# Shaping a nanobody interface on a plasmid stabilization system protein

The target was a plasmid stabilization system protein from Burkholderiaceae.

Target sequence: MTYRVRYTRAARADLVRLYQVLLEQDLDAAARALDAIHRGVDVLRTFPFTCRKAEGENPFLRELIVSFGSSGYVVLFEIEEGHTVAILAVRSQREEDYY

Starting nanobody, numbered sequentially along the chain: QVQLVESGGGMVQPGGSLRLSCAASGFYVVFYDASWVRRAPGKGPEWVSYISALGADTDYADSVKGRFTISRDNAKNTLYLQMNSLKPEDTALYYCARLPDPDDPDGKPIWGQGTQVTVSS

Predicted structure:
């Protein structure tokens, strides 16, 4: 049994922002970071319930931790009906979100 | 300006191979679902292949499975269609398309102008 992965508009905007920052520093690093995120997200096609629950009461709202070099990314996702995983947000572990 | 430009078409004998390119400008291809579509002479458009944003999922029309491969090069901001074992029925004008966001029901595809593929002896 596998899950379909979809990216919300908000998650795409996050990825564009993160990618643009990396491109200003190192084109190869930008490509590898997106690949790392994609490979991490690909695990959710099979094992979405193994990821930690996000804050709050919704047990289908989860976080995936993606390691990349000395830092990483946090991918917020929701397990939806119909064997679908919705990627809701992506943030860098190095920058504290204001929540 | 958002734009797609196809290239790599041409004339080839049956059994031959071609690689089509779709160069994008004004946006990053990696963040959009994309498709190849073809239009044969006297026929309507036929979907050929799909690739998801970030490149995880691909799909193909039954008529091309095992012969065609869609791919993306994020550094070159370019989509590709590798076409092997070409047949006369593959003769068509080939377009690439950037698909709209799944969350935007009013979104519209962005199309290129197409590149001609002709397979004949």

All structures and binding outcomes here were computed, with no affinity measurements behind them.

## CDR1 and CDR2

The first step put lysine in place of the binder's Tyr28, in CDR1, and serine in place of Leu54, in CDR2, and was predicted to diminish binding. Neither this variant nor its parent, the starting design, could be placed reliably on the target, so no contacts explained the difference. The parent was kept.

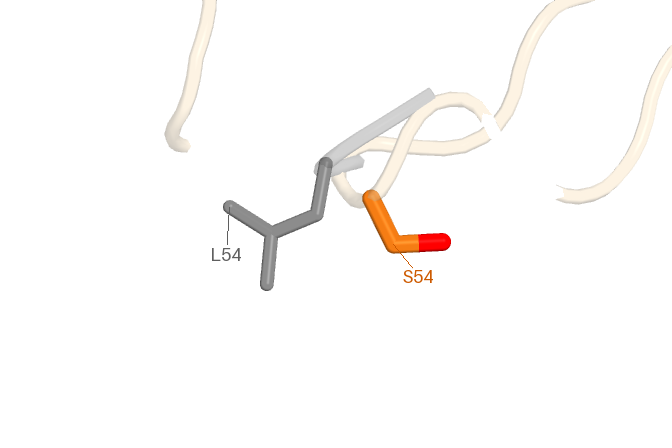
Serine in place of Leu54, with the old binder laid onto the new pose, the old side chain gray and the new one orange; target residues, otherwise blue, are too distant to appear. Here and below, any dashes link polar atoms that lie close in one sampled model; the description keeps to bonds found in a majority of the models.

With methionine in place of both Ala53 and Leu54 in CDR2, the design came out ahead in the prediction. A defined pose emerged: Met53 rested against the target's Tyr7 and Arg12, while Met54 lay against target Tyr7 and His38, with a backbone hydrogen bond to the latter. Long, flexible and nonpolar, methionine probably molded well to these rings and the arginine's hydrocarbon stem. This design became the parent.

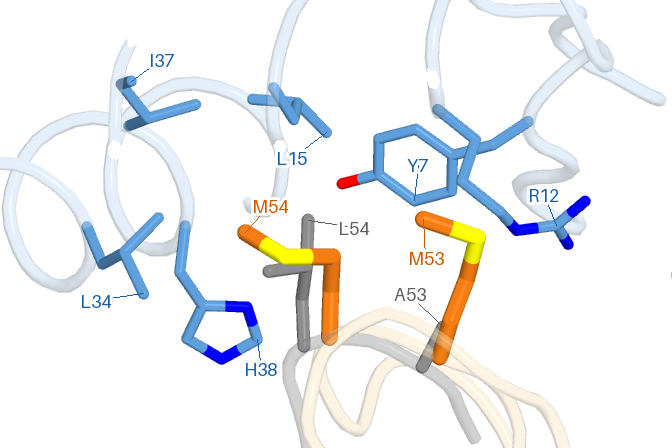
Methionine in place of Ala53 and Leu54, near target Tyr7, Arg12 and His38.

Glutamine in place of Phe31, in CDR1, together with glutamate in place of Met53, was computed to be strongly unfavorable. Phe31 had nestled among the target's Arg12, Leu15, Val16, Tyr19 and Leu34, with a backbone hydrogen bond to Arg12. The pose became uncertain, plausibly because polar groups were costly to bury against largely hydrophobic surfaces.

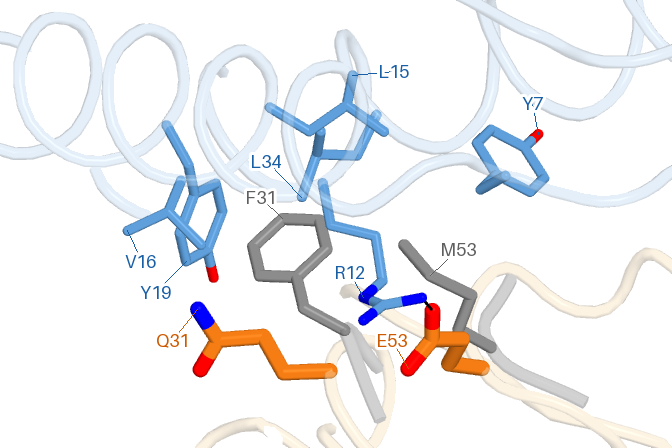
Glutamine in place of Phe31 and glutamate in place of Met53, with target Tyr7, Arg12, Leu15 and Tyr19.

A variant with glutamine in place of Met53 and threonine in place of Met54 was predicted to bind far worse. The methionines had covered target Tyr7, Arg12 and His38, and no dependable pose remained without them. Glutamine is about as long as methionine, which suggested that the pair offered nonpolar surface as well as reach, though neither change was tested alone.

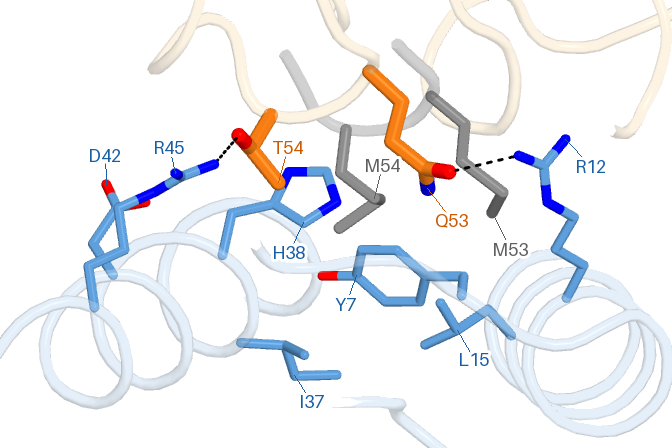
Glutamine in place of Met53 and threonine in place of Met54, beside target Tyr7, Arg12 and His38.

The next step, serine in place of Tyr28 and glutamate in place of CDR2's Asp57, came out behind in the prediction. In the parent, Tyr28 leaned on target Tyr19, Gln20 and Leu23, and Asp57 formed a salt bridge with target Arg45. The variant had no clear placement. Since glutamate preserved the charge, the missing ring was perhaps the greater cost.

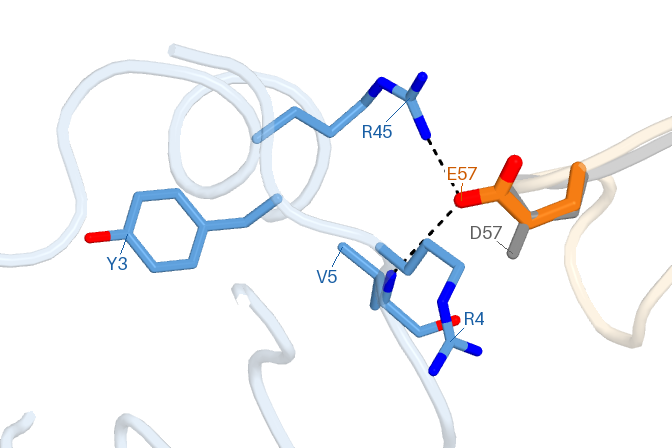
Glutamate in place of Asp57, near target Arg4, Val5 and Arg45.

Histidine in place of Tyr28, paired with threonine in place of Asp57, was predicted to diminish binding. Again the pose was unresolved. A smaller, more polar ring may have suited target Tyr19 and Leu23 less well, and threonine had no charge to offer target Arg45.

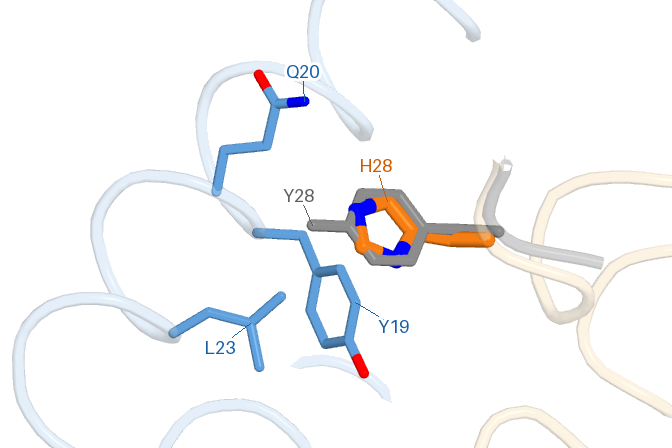
Histidine in place of Tyr28, beside target Tyr19, Gln20 and Leu23.

With glutamate in place of Phe31 and serine in place of CDR2's Gly55, the modelled interface deteriorated sharply, leaving no reliable pose. Gly55 had only grazed target His38, so the likelier cause was a charge introduced where phenylalanine had met target Leu15, Val16 and Leu34. The double methionine design remained the parent.

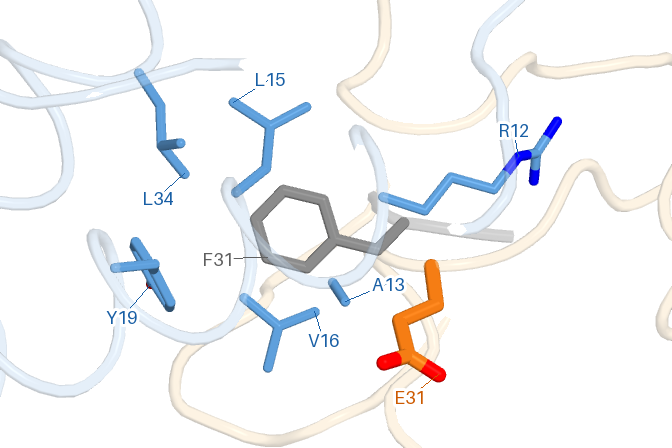
Glutamate in place of Phe31, with target Leu15, Val16, Tyr19 and Leu34.

## Along the target helix from Arg12 to Leu23

Phenylalanine in place of Tyr28 and tryptophan in place of Tyr32, both in CDR1, were together predicted to boost binding. Phe28 kept the contacts with target Tyr19, Gln20 and Leu23 and added Val16. Tyr32 had made no lasting contact, whereas Trp32 lay against target Arg12. Shedding a hydroxyl may have eased nonpolar packing, and a broad indole often pairs well with arginine. Both changes were carried forward.

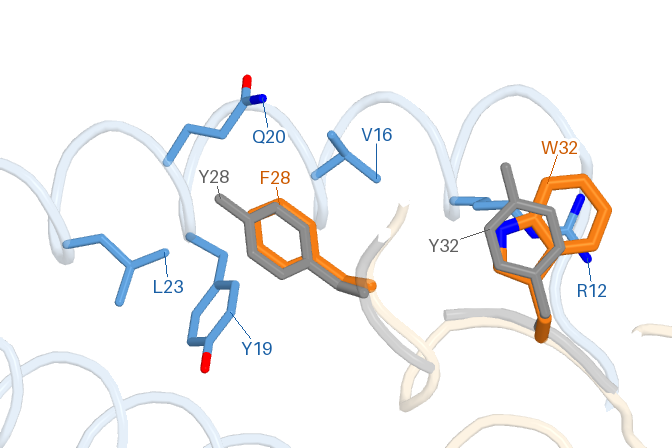
Phenylalanine in place of Tyr28 and tryptophan in place of Tyr32, along target Arg12, Val16, Tyr19 and Leu23.

Leucine in place of Phe28, with glutamine in place of Pro105 in CDR3, came out far behind in the prediction. Leu28 reached only Tyr19 on the target, giving up Val16, Gln20 and Leu23, probably for want of a broad ring. Neither residue at 105 held a persistent contact, but the binder's Asp103 lost its backbone hydrogen bond to target Arg9, so removing proline may also have loosened CDR3.

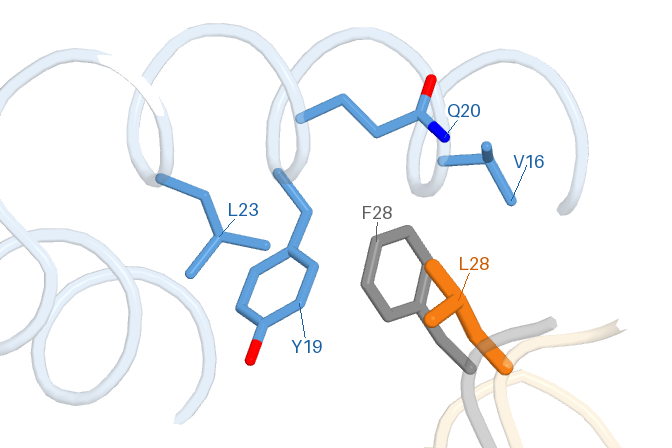
Leucine in place of Phe28, near target Val16, Tyr19, Gln20 and Leu23.

## CDR2 around the target's Tyr7 and His38

Valine in place of Met53 and leucine in place of Met54 were computed to be unfavorable as a pair. Both still touched target Tyr7, and the backbone hydrogen bond to target His38 survived. However, position 53 no longer packed against target Arg12, nor position 54 against His38. Hydrophobicity alone was apparently insufficient, as these branched side chains lacked methionine's reach.

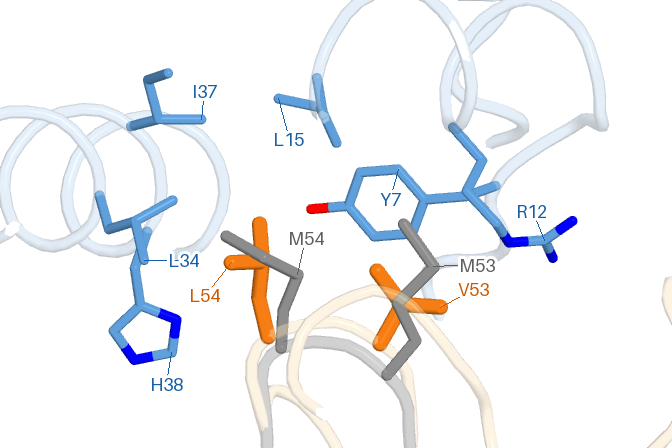
Valine in place of Met53 and leucine in place of Met54, with target Tyr7, Arg12 and His38.

When a step put histidine in place of Ala56 and glutamate in place of Asp57, the modelled interface improved greatly. Ala56 had merely brushed target His38 and Arg45. His56 fitted among the target's Val5, Tyr7, His38, Val41 and Asp42, making hydrogen bonds to Tyr7 and Asp42 and a backbone hydrogen bond to Arg45. Met54 also gained contact with target Ile37.

Glu57, by contrast, gave up the salt bridge and only skimmed target Arg4 and Arg45. The contacts suggested that a ring able both to pack and to hydrogen bond had filled a space between strand and helix, although no variant isolated its effect. The new parent carried both changes.

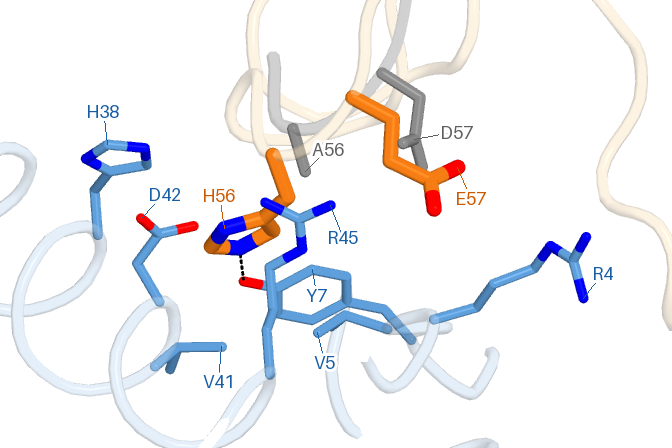
Histidine in place of Ala56 and glutamate in place of Asp57, among target Val5, Tyr7, His38, Asp42 and Arg45.

## Binder position 31 and the surrounding loops

A design with tryptophan in place of Phe31 and glutamate in place of His56 was predicted to bind much worse, and it found no settled pose. Tryptophan may have been too bulky for the patch around target Leu15 and Leu34. Glutamate removed the histidine ring and would have brought a negative charge close to target Asp42.

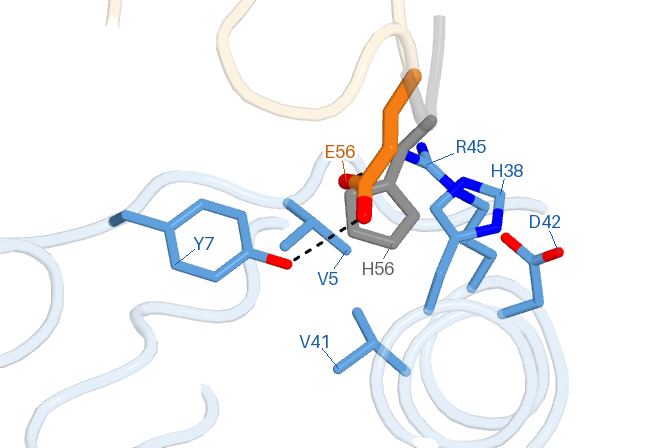
Glutamate in place of His56, near target Tyr7, His38, Asp42 and Arg45.

Tyrosine in place of Phe31, alongside asparagine in place of CDR3's Asp104, was computed to be highly unfavorable. The binder's position became uncertain. Asp104 had made only glancing contact with target Arg9, so the hydrophobic patch may have rejected even an added hydroxyl. Losing a negative charge near that arginine could also have mattered.

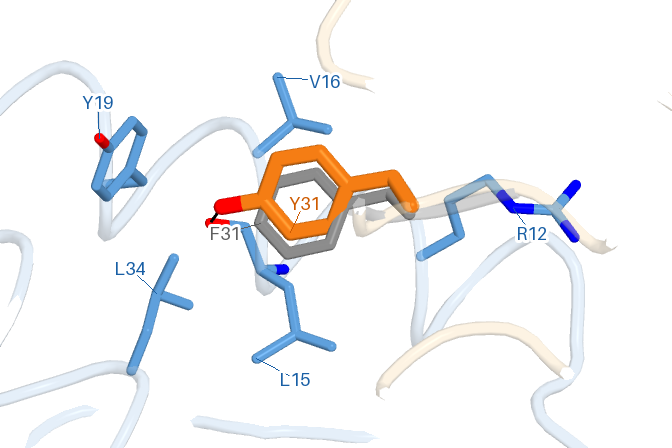
Tyrosine in place of Phe31, with target Leu15, Val16, Tyr19 and Leu34.

Leucine in place of Phe31 and proline in place of Gly55 were predicted to diminish binding severely. Leu31 kept the backbone hydrogen bond to target Arg12 and the packing against Leu15 and Val16, but fell short of Tyr19 and Leu34.

CDR2 rearranged as well. Pro55 met target Val5, Asp42 and Arg45, Glu57 formed a salt bridge with that arginine, and Met54 gained target Leu15 and a backbone hydrogen bond to Tyr7. These gains apparently did not offset the losses, which included Met53's packing against target Arg12 and Met54's against target Tyr7 and Ile37.

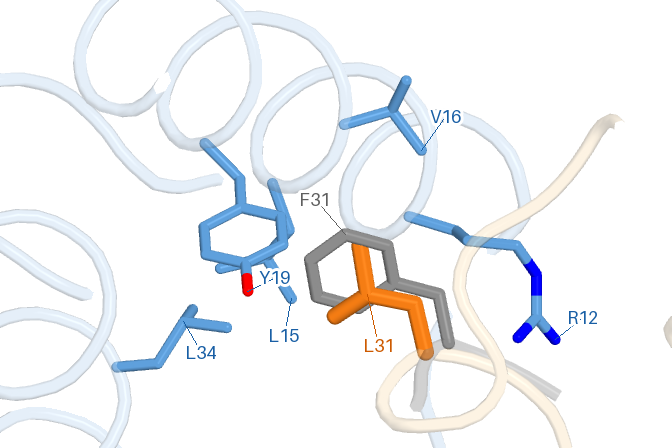
Leucine in place of Phe31, beside target Arg12, Leu15, Val16, Tyr19 and Leu34.

## The target's arginines and the adjoining nonpolar surface

With leucine in place of Met53 and tyrosine in place of Asp103 in CDR3, the design came out behind in the prediction. Leu53 retained target Tyr7 but missed Arg12, as valine had, although Met54 picked up target Leu15. Asp103 had formed a salt bridge with target Arg6 and a backbone hydrogen bond to Arg9. Tyr103 simply rested on Arg6, probably a poor exchange for a charge pair.

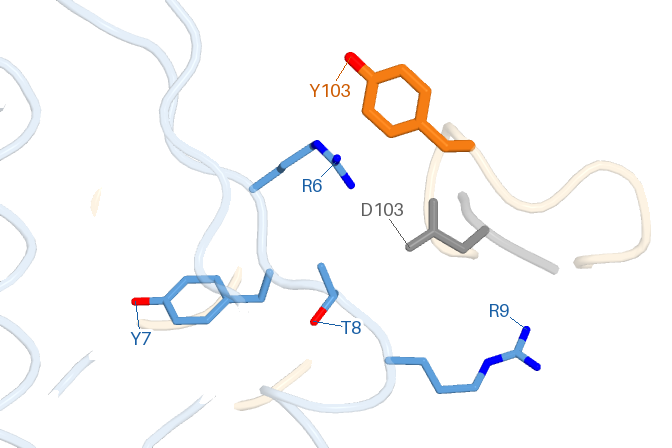
Tyrosine in place of Asp103, near target Arg6 and Arg9.

The modelled interface deteriorated greatly with phenylalanine in place of Val30 and histidine in place of Phe31, both in CDR1. Val30 had touched only target Leu34, but Phe30 spread over Leu15, Val16 and Tyr19 too, taking over Phe31's patch. His31 sat against target Arg12 and Val16, hydrogen bonding to the arginine's backbone. Framework Asn74 gained a backbone hydrogen bond to target Tyr19, yet Trp32 lost target Arg12 and Asp103 its salt bridge. Covering the patch from a neighboring position seemed to pull other contacts out of alignment.

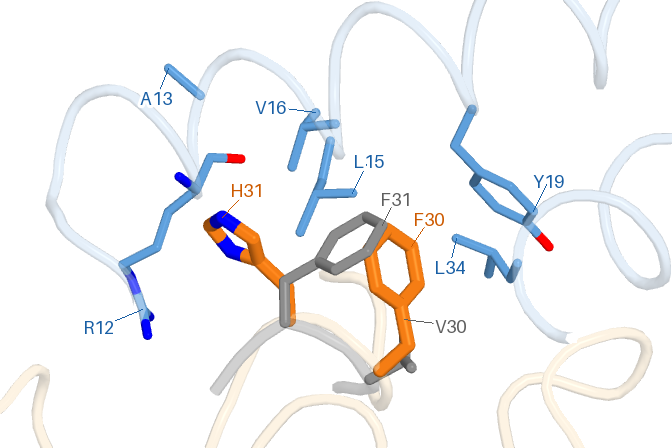
Phenylalanine in place of Val30 and histidine in place of Phe31, with target Arg12, Val16, Tyr19 and Leu34.

Valine in place of Trp32, combined with tryptophan in place of Met54, was computed to be very unfavorable. Val32 no longer reached target Arg12. Met54 had lain against target Tyr7, Leu34, Ile37 and His38; Trp54 traded Ile37 for Leu15 and hydrogen bonded to Tyr7. Its bulk may have displaced its neighbors: Met53 lost target Arg12, and His56 lost target Val5 and the hydrogen bond to Tyr7, while gaining one to Arg45. The parent was retained.

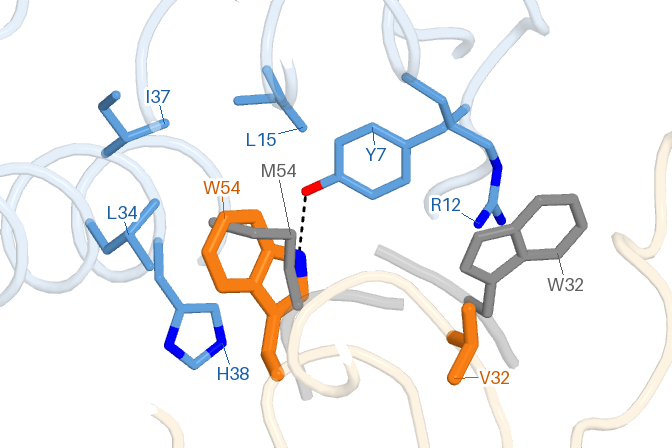
Valine in place of Trp32 and tryptophan in place of Met54, near target Tyr7, Arg12, Leu34 and His38.

## The interface as a whole

The best design carried Phe28, Trp32, Met53, Met54, His56 and Glu57. It had a confidently modelled interface and was predicted to bind far better than the starting nanobody.

Final sequence: QVQLVESGGGMVQPGGSLRLSCAASGFFVVFWDASWVRRAPGKGPEWVSYISMMGHETDYADSVKGRFTISRDNAKNTLYLQMNSLKPEDTALYYCARLPDPDDPDGKPIWGQGTQVTVSS

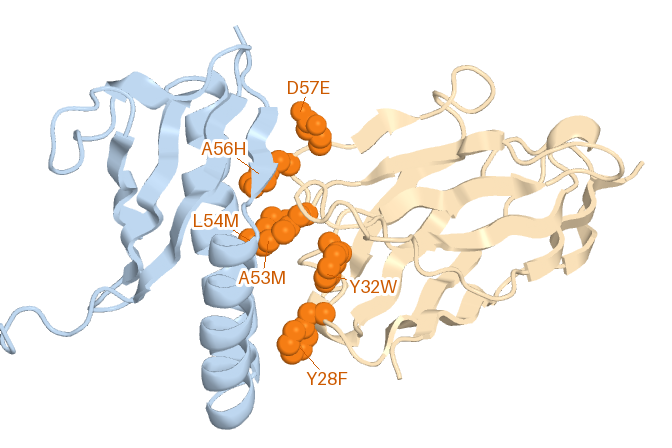
The final complex, with the target pale blue, the binder pale orange and the side chains that differ from the start as orange spheres.

Because changes came in pairs, preferences at single positions remained inferences. In CDR1, the predictions favored phenylalanine at 28 and 31 against the target's nonpolar helical surface, and tryptophan at 32 against target Arg12. In CDR2, they favored long, flexible methionines at 53 and 54 around target Tyr7, and histidine at 56 for packing and hydrogen bonds to target Tyr7 and Asp42. Acidic CDR3 residues matched the target's arginines, Asp101 pairing with Arg9 and Arg12, and Asp103 with Arg6.

The predictions disfavored designs with any tested replacement for Phe31, a smaller side chain at 28, polar or branched residues at 53 and 54, extra bulk at 54, an acid at 56, or no charge at 103. New contacts tended not to pay when they came at the expense of established ones.